# Side-chain swaps in a minibinder for a YchJ-like domain

The binder covers a stretch of β-strands, a short helix and neighboring loops on its target, a YchJ-like middle NTF2-like domain-containing protein from unclassified Porticoccaceae. It has 83 residues and meets this surface with helices 1 and 3. Every structure and binding effect described here is predicted by computation, not measured.

Target: MVNSCICGNNIAFSSCCEPYLKGSAIPREPEQLMRSRYSAYALGGFGEYLLKTWFPPMAKNLRVSELSEKTQQWIKLDVLGSGHTDTEGWVEFKATYQTNSGKSVMHEKSVFTRIEQQWFYIGGEII

Starting binder: DESRRSVRRQIARIALSIAIELIEIAREELSDESREELLDAIDEHMDYYEELADRDDISEDDVRRAIEKLEEIYDLLEAAKDQ

The predicted pose of the binder on its target:
């Protein structure tokens, strides 16, 4: 059935982002991490997941309560490309959200680093 | 590949930006003794971050080292704030 993950993959949420959000699996690639972080923002209530997957020096002033808030009504995610080595990676995407005057698109190229077998989000360049 | 070079340059620029922010935090939030110690540690690495951010040909090892050094400095800052 049509039971696509909130992140836009054509597989069920329970087989896509949910294991990462619940902590029963760890993202193996930057794209998996980025999609799970999108799902965390879209669902709300996952500030702890967002903080623990952020490169700590970059996230030093962020708080779980603020990260848990649904600040945007995210409609869809379109991953345009991604790549990685053993230690560095990137994801380029467009995320569409609802505003009072219609839909808007955030277009970002995000970069990632792998530390002790775990991927972390560093930051992004808005295009 | 241009994509890999672009990613490494982006990471290098972010690393320099973080190092500068850590200097500002040290100046504003630490005691004089803790601040001096942290700033000395950052100074040892600032030439590296500045050179890396200007370089066109950044290796994967360069990026890894820059990230590791930032983690070390961040850990020192957190330890100093607990004193």
């Amino acid at each position: 059935m049509v039971n696509s993950c909130i992140c836009g993959n054509n597989i069920a949420f329970s087989s896509c982002c949910e294991p990462y959000l619940k902590g029963s699996a760890i993202p193996r690639e930057p794209e998996q991490l980025m999609r799970s972080r999108y799902s965390a923002y879209a669902l709300g209530g996952f500030g702890e997941y967002l903080l623990k997957t952020w490169f700590p020096p970059m996230a030093k002033n962020l708080r779980v309560s603020e990260l848990s808030e649904k600040t945007q009504q995210w409609i869809k995610l379109d991953v345009l490309g991604s790549g990685h080595t053993d230690t560095e990676g990137w994801v380029e995407f467009k995320a569409t959200y609802q505003t009072n005057s219609g839909k808007s698109v955030m277009h970002e190229k995000s970069v990632f680093t792998r530390i002790e077998q775990q991927w972390f989000y560093i930051g992004g360049e808005i295009i | 590949d241009e994509s890999r070079r672009s990613v490494r340059r982006q990471i290098a620029r972010i690393a320099l930006s973080i190092a500068i922010e850590l200097i500002e935090i040290a100046r504003e939030e630490l005691s004089d003794e803790s601040r001096e110690e942290l700033l000395d540690a950052i100074d040892e690495h600032m030439d590296y971050y500045e050179e890396l951010a200007d370089r066109d040909d950044i290796s994967e090892d360069d990026v890894r080292r820059a990230i590791e050094k930032l983690e070390e400095i961040y850990d020192l800052l957190e330890a100093a704030k607990d004193q």

Each variant swaps binder residues in the working design, the best so far, and is compared with it.

1. Q: Binder E71, in helix 3, lies against target F55 and I115. What does E71->M do to the complex's predicted strength? A: It strengthens it, and M71 joins the working design. Methionine keeps target F55 and reaches P56 and P57 in place of I115. This nonpolar patch probably prefers a greasy side chain to a carboxylate.

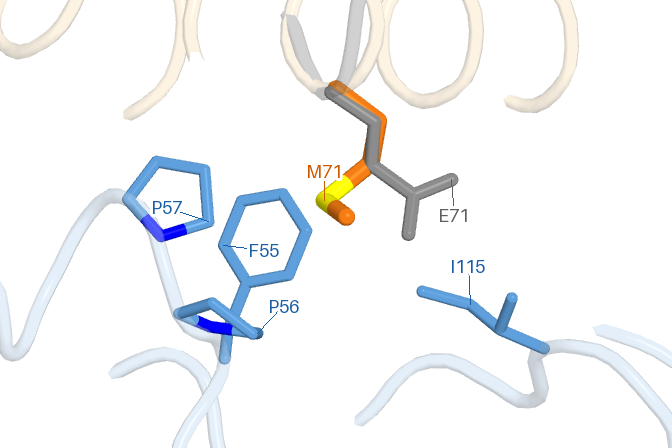
E71->M beside target F55, P56, P57 and I115, with the old side chain gray, the new one orange and target residues blue. Here and below, any dashes link polar atoms that lie close in one sampled model; the text follows the consensus of the predictions, so the two can differ.

2. Q: In helix 3, binder L70 touches target F55, and binder Y74 rests on target P56 and P57. Is L70->M with Y74->K a predicted improvement? A: No, it's a step backward. M70 adds target P57, and K74 still meets both prolines. Lysine may cover them less well than an aromatic ring, but neither swap is tested alone.

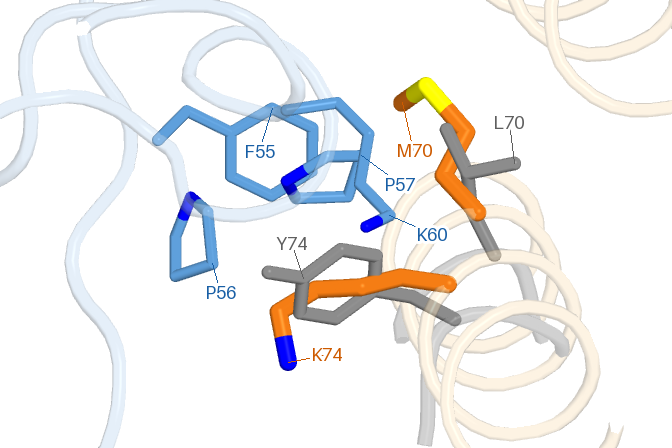
L70->M and Y74->K near target F55, P56, P57 and K60.

3. Q: In helix 1, binder Q10 hydrogen-bonds to the target's K109 backbone and touches V111, while binder I14 contacts target I122 and G123. Is Q10->L with I14->V a gain or a loss? A: Seemingly a loss in modelled binding. L10 lies against target K109, V111 and E125 without the hydrogen bond, and V14 loses G123. Thinner packing on the strands may contribute, though either swap could be responsible.

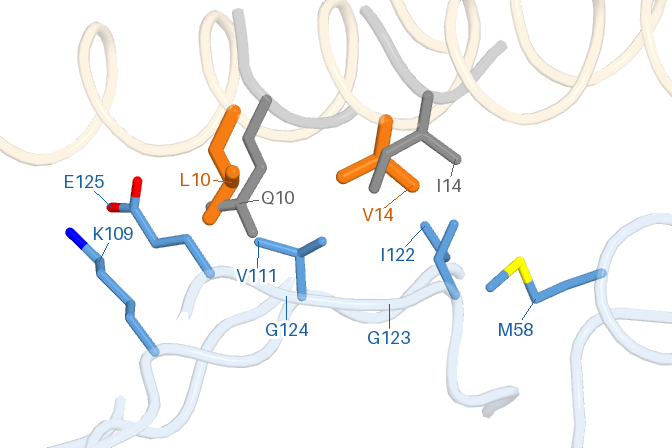
Q10->L and I14->V near target K109, V111, I122, G123 and E125.

4. Q: Binder I18, in helix 1, nestles against target F55, P57 and M58. Does I18->N sacrifice predicted strength? A: No, strength is about preserved, and the working design stands. Asparagine loses target F55 but keeps the others and hydrogen-bonds to the P57 backbone, which may compensate.

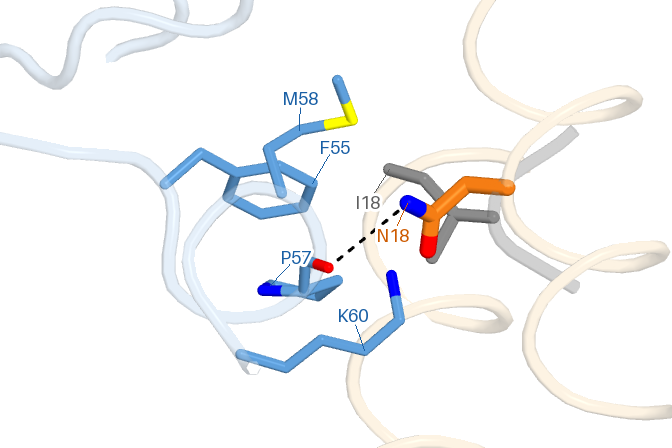
I18->N beside target F55, P57 and M58.

5. Q: Binder I18 and L70 share target F55, with I18 also reaching P57 and M58. What does I18->V with L70->M do to the complex? A: It weakens it in the prediction. V18 retains only target M58, while M70 touches F55 and P57. Valine loses packing with no hydrogen bond in return, but L70->M also appears in variant 2 and may share the blame.

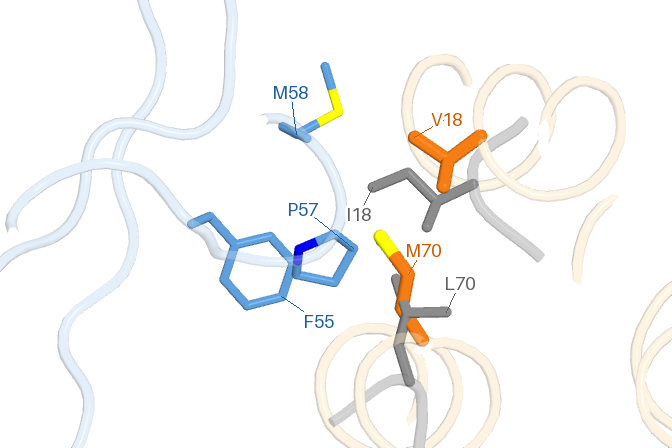
I18->V and L70->M near target F55, P57 and M58.

6. Q: Binder L22, in helix 1, leans on target K60. Is L22->Y an improvement in expected binding? A: No, it's on par, so L22 stays. Tyrosine keeps target K60 and adds P57, a contact that apparently counts for little.

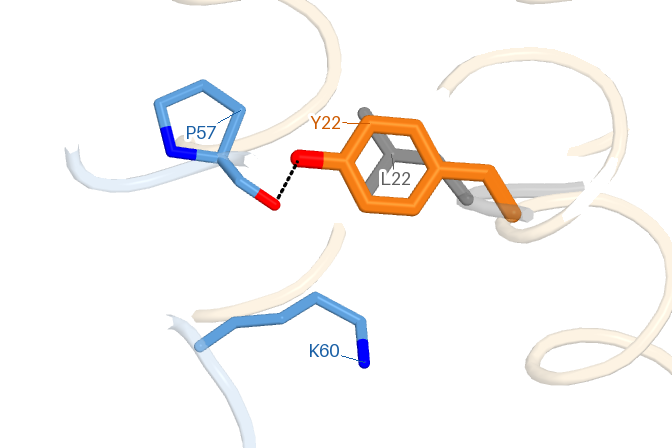
L22->Y beside target P57 and K60.

7. Q: In helix 1, binder R8 forms a salt bridge with target E88, and binder I14 sits on target I122 and G123. Would you call R8->N with I14->F a gain or a loss? A: Seemingly neither; the prediction is a wash, and neither swap is kept. N8 makes no lasting target contact, while F14 extends to target M58, V111 and G124. Wider packing may offset the lost salt bridge, or both changes may matter little.

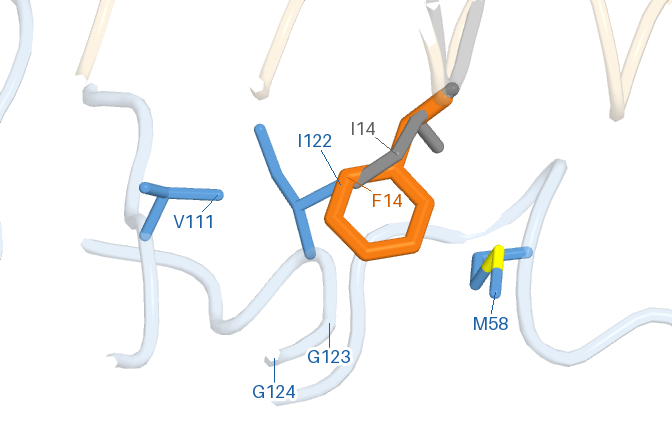
I14->F beside target M58, V111, I122, G123 and G124.

8. Q: Binder I14 still covers target I122 and G123. Does I14->W sacrifice computed strength? A: Yes, it does. Tryptophan adds target M58 and G124, but binder Q10 loses its hydrogen bond and its hold on target V111, and binder I18 leaves target F55. The larger ring probably pushes its neighbors off the surface.

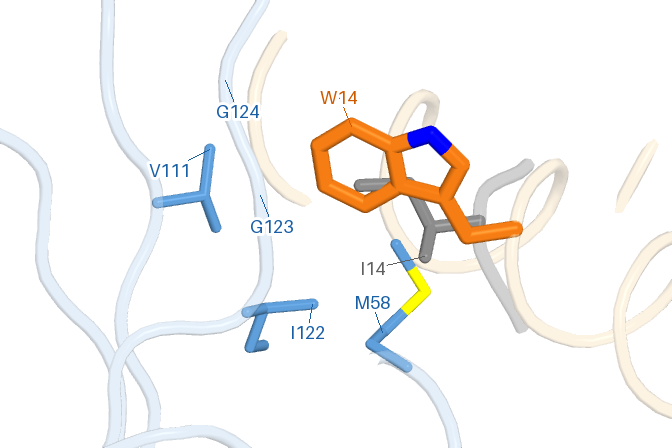
I14->W beside target M58, I122, G123 and G124.

9. Q: Binder E60, in helix 3, hydrogen-bonds to target T85 and T87 and sits near the like-charged E88. What does E60->K do to predicted strength? A: Nothing notable, and E60 stays. Lysine gives up those bonds, removes the charge conflict and forms a salt bridge with target D86, apparently an even trade.

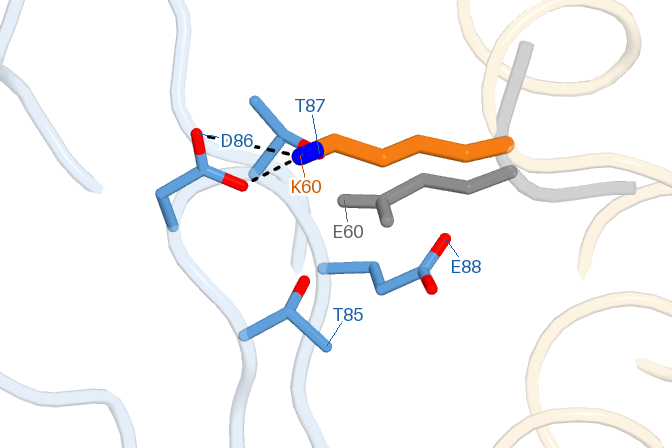
E60->K beside target T85, D86, T87 and E88.

10. Q: Binder Q10 meets target K109 and V111, and binder I67, in helix 3, touches target F55. Is Q10->W with I67->W an improvement? A: No, it's a large predicted step backward. The binder's placement becomes too uncertain to assign contacts. One or both bulky rings may not fit.

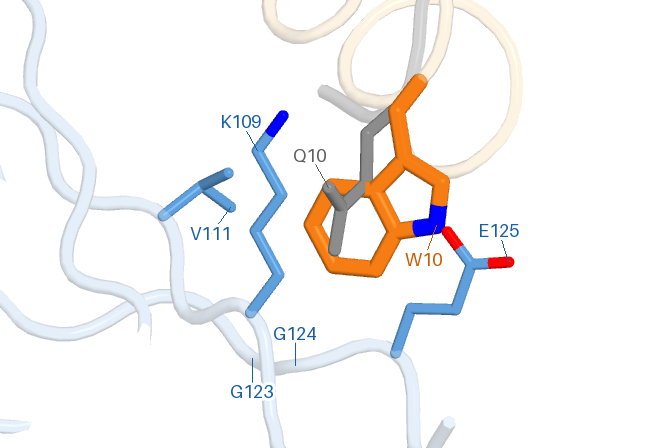
Q10->W near target K109, V111 and E125.

11. Q: In helix 1, binder V7 contacts target W90 and V111, and binder Q10 bonds to the target's K109 backbone. Is V7->T with Q10->M a gain or a loss? A: Seemingly a gain in predicted binding, and both enter the working design. T7 keeps valine's contacts and hydrogen-bonds to target K109. M10 drops the backbone bond but stretches across target K109, V111, G124 and E125. A new polar partner for the lysine and broader packing may both help, though their shares are unknown.

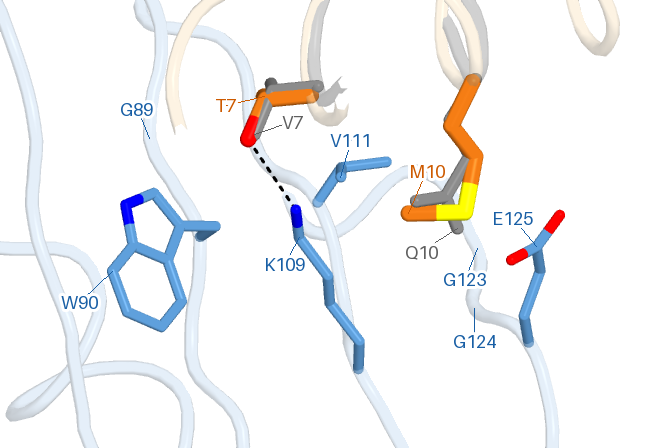
V7->T and Q10->M near target W90, K109, V111, G124 and E125.

12. Q: Binder S3, early in helix 1, touches target W90. Does S3->Q sacrifice modelled strength? A: No, strength is about preserved, and S3 stays. Glutamine keeps target W90 and hydrogen-bonds to K109. Binder S6 and T7 already bond to that lysine, so another partner may add little.

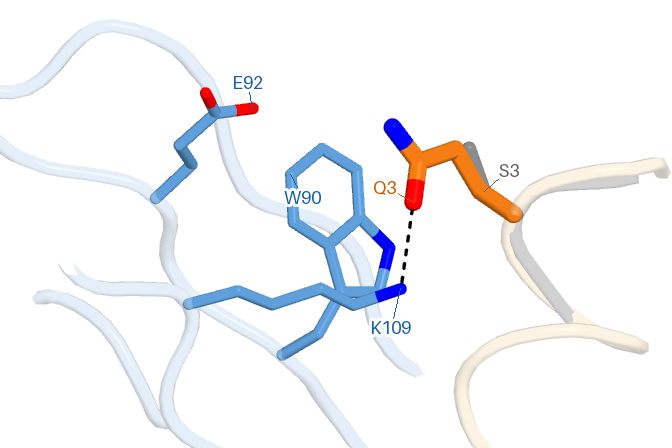
S3->Q beside target W90 and K109.

13. Q: Binder I67 rests on target F55. What does I67->V do to the complex's expected strength? A: Nothing notable, so I67 remains. Valine holds target F55 and also meets T113, suggesting that a smaller branched side chain suffices here.

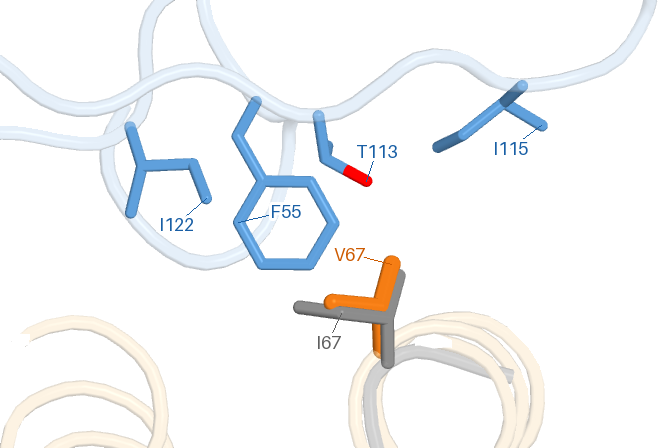
I67->V beside target F55 and T113.

14. Q: Binder E60 bonds to target T85 and T87, and binder L70 contacts target F55. Is E60->D with L70->Y an improvement? A: No, predicted binding falls sharply, and no reliable arrangement of the complex emerges. Since position 60 tolerates lysine, crowding by tyrosine is a reasonable suspect, but the shorter aspartate cannot be cleared.

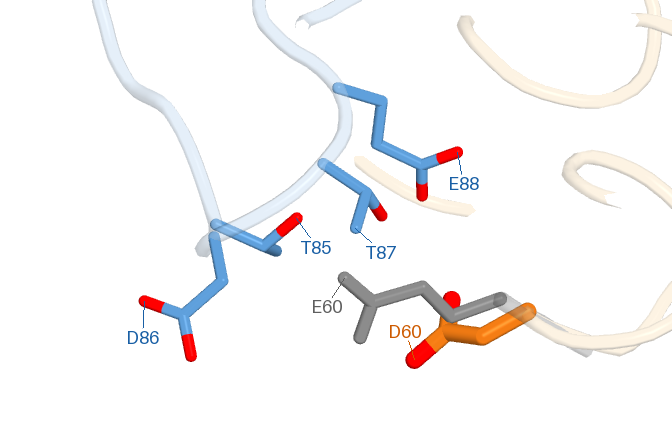
E60->D near target T85, D86, T87 and E88.

15. Q: Binder R4, in helix 1, only grazes target T85. Would you call R4->I a gain or a loss? A: Seemingly a wash in computed binding, and R4 stays. Isoleucine settles against target H84 and T85, but binder R13 loses its salt bridge to target E125. These changes may cancel.

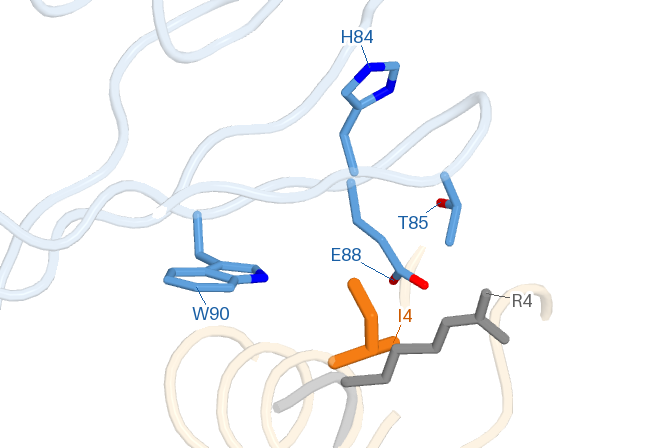
R4->I beside target H84 and T85.

16. Q: Binder E21, in helix 1, lies against target K60 and forms a salt bridge with it. Does E21->I sacrifice predicted strength? A: Yes, strength is sacrificed. Isoleucine finds no stable target contact, and binder L22 also loses the lysine. Target K60 instead meets binder Y74, L77 and E78, but even a salt bridge with E78 apparently fails to replace the original pairing.

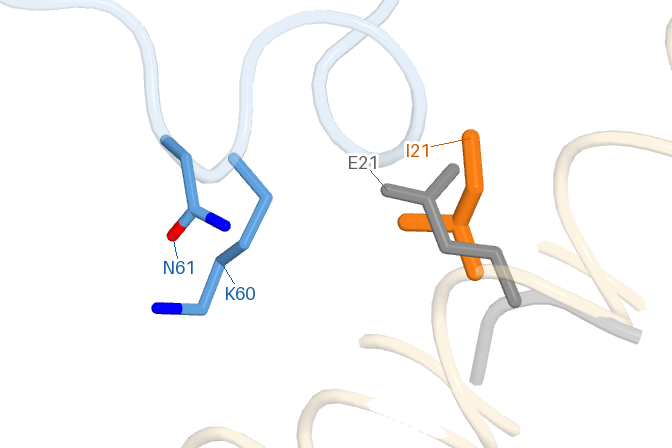
E21->I near target K60 and N61.

The best design is variant 11, carrying E71->M, V7->T and Q10->M. Its interface is confidently modelled, and it is predicted to bind far better than the start.

Final binder: DESRRSTRRMIARIALSIAIELIEIAREELSDESREELLDAIDEHMDYYEELADRDDISEDDVRRAIEKLMEIYDLLEAAKDQ

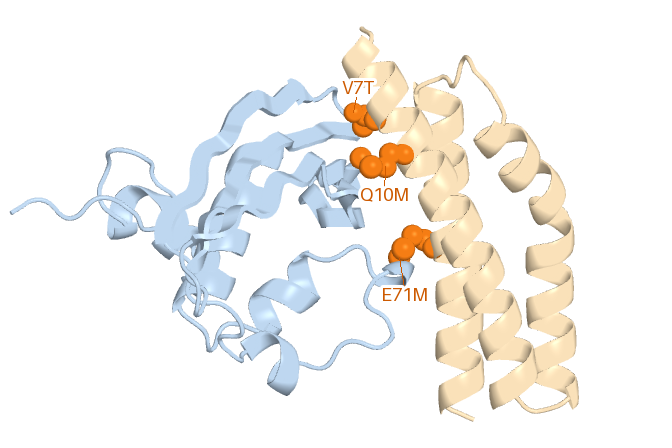
The final complex, with the target pale blue, the binder pale orange and the side chains that differ from the start as orange spheres.

The predictions favor nonpolar cover for target F55, P56 and P57, with methionine at binder position 71 supported by I18, L70, Y74 and isoleucine or valine at 67. Asparagine can serve at 18, where it finds a backbone partner. Along the target strands, they favor binder T7 and M10 together at K109 and V111, with I11 and I14 over I122. Target K60 is best met by glutamate at binder position 21.

Binder positions 3, 4, 22 and 60 each accept a different side chain without predicted gain, so an added contact is not enough. The predictions argue against tryptophan at 14 and isoleucine at 21. Less specifically, because the swaps come in pairs, they disfavor tryptophans at 10 and 67, replacing L70, and shrinking I14 or I18 to valine.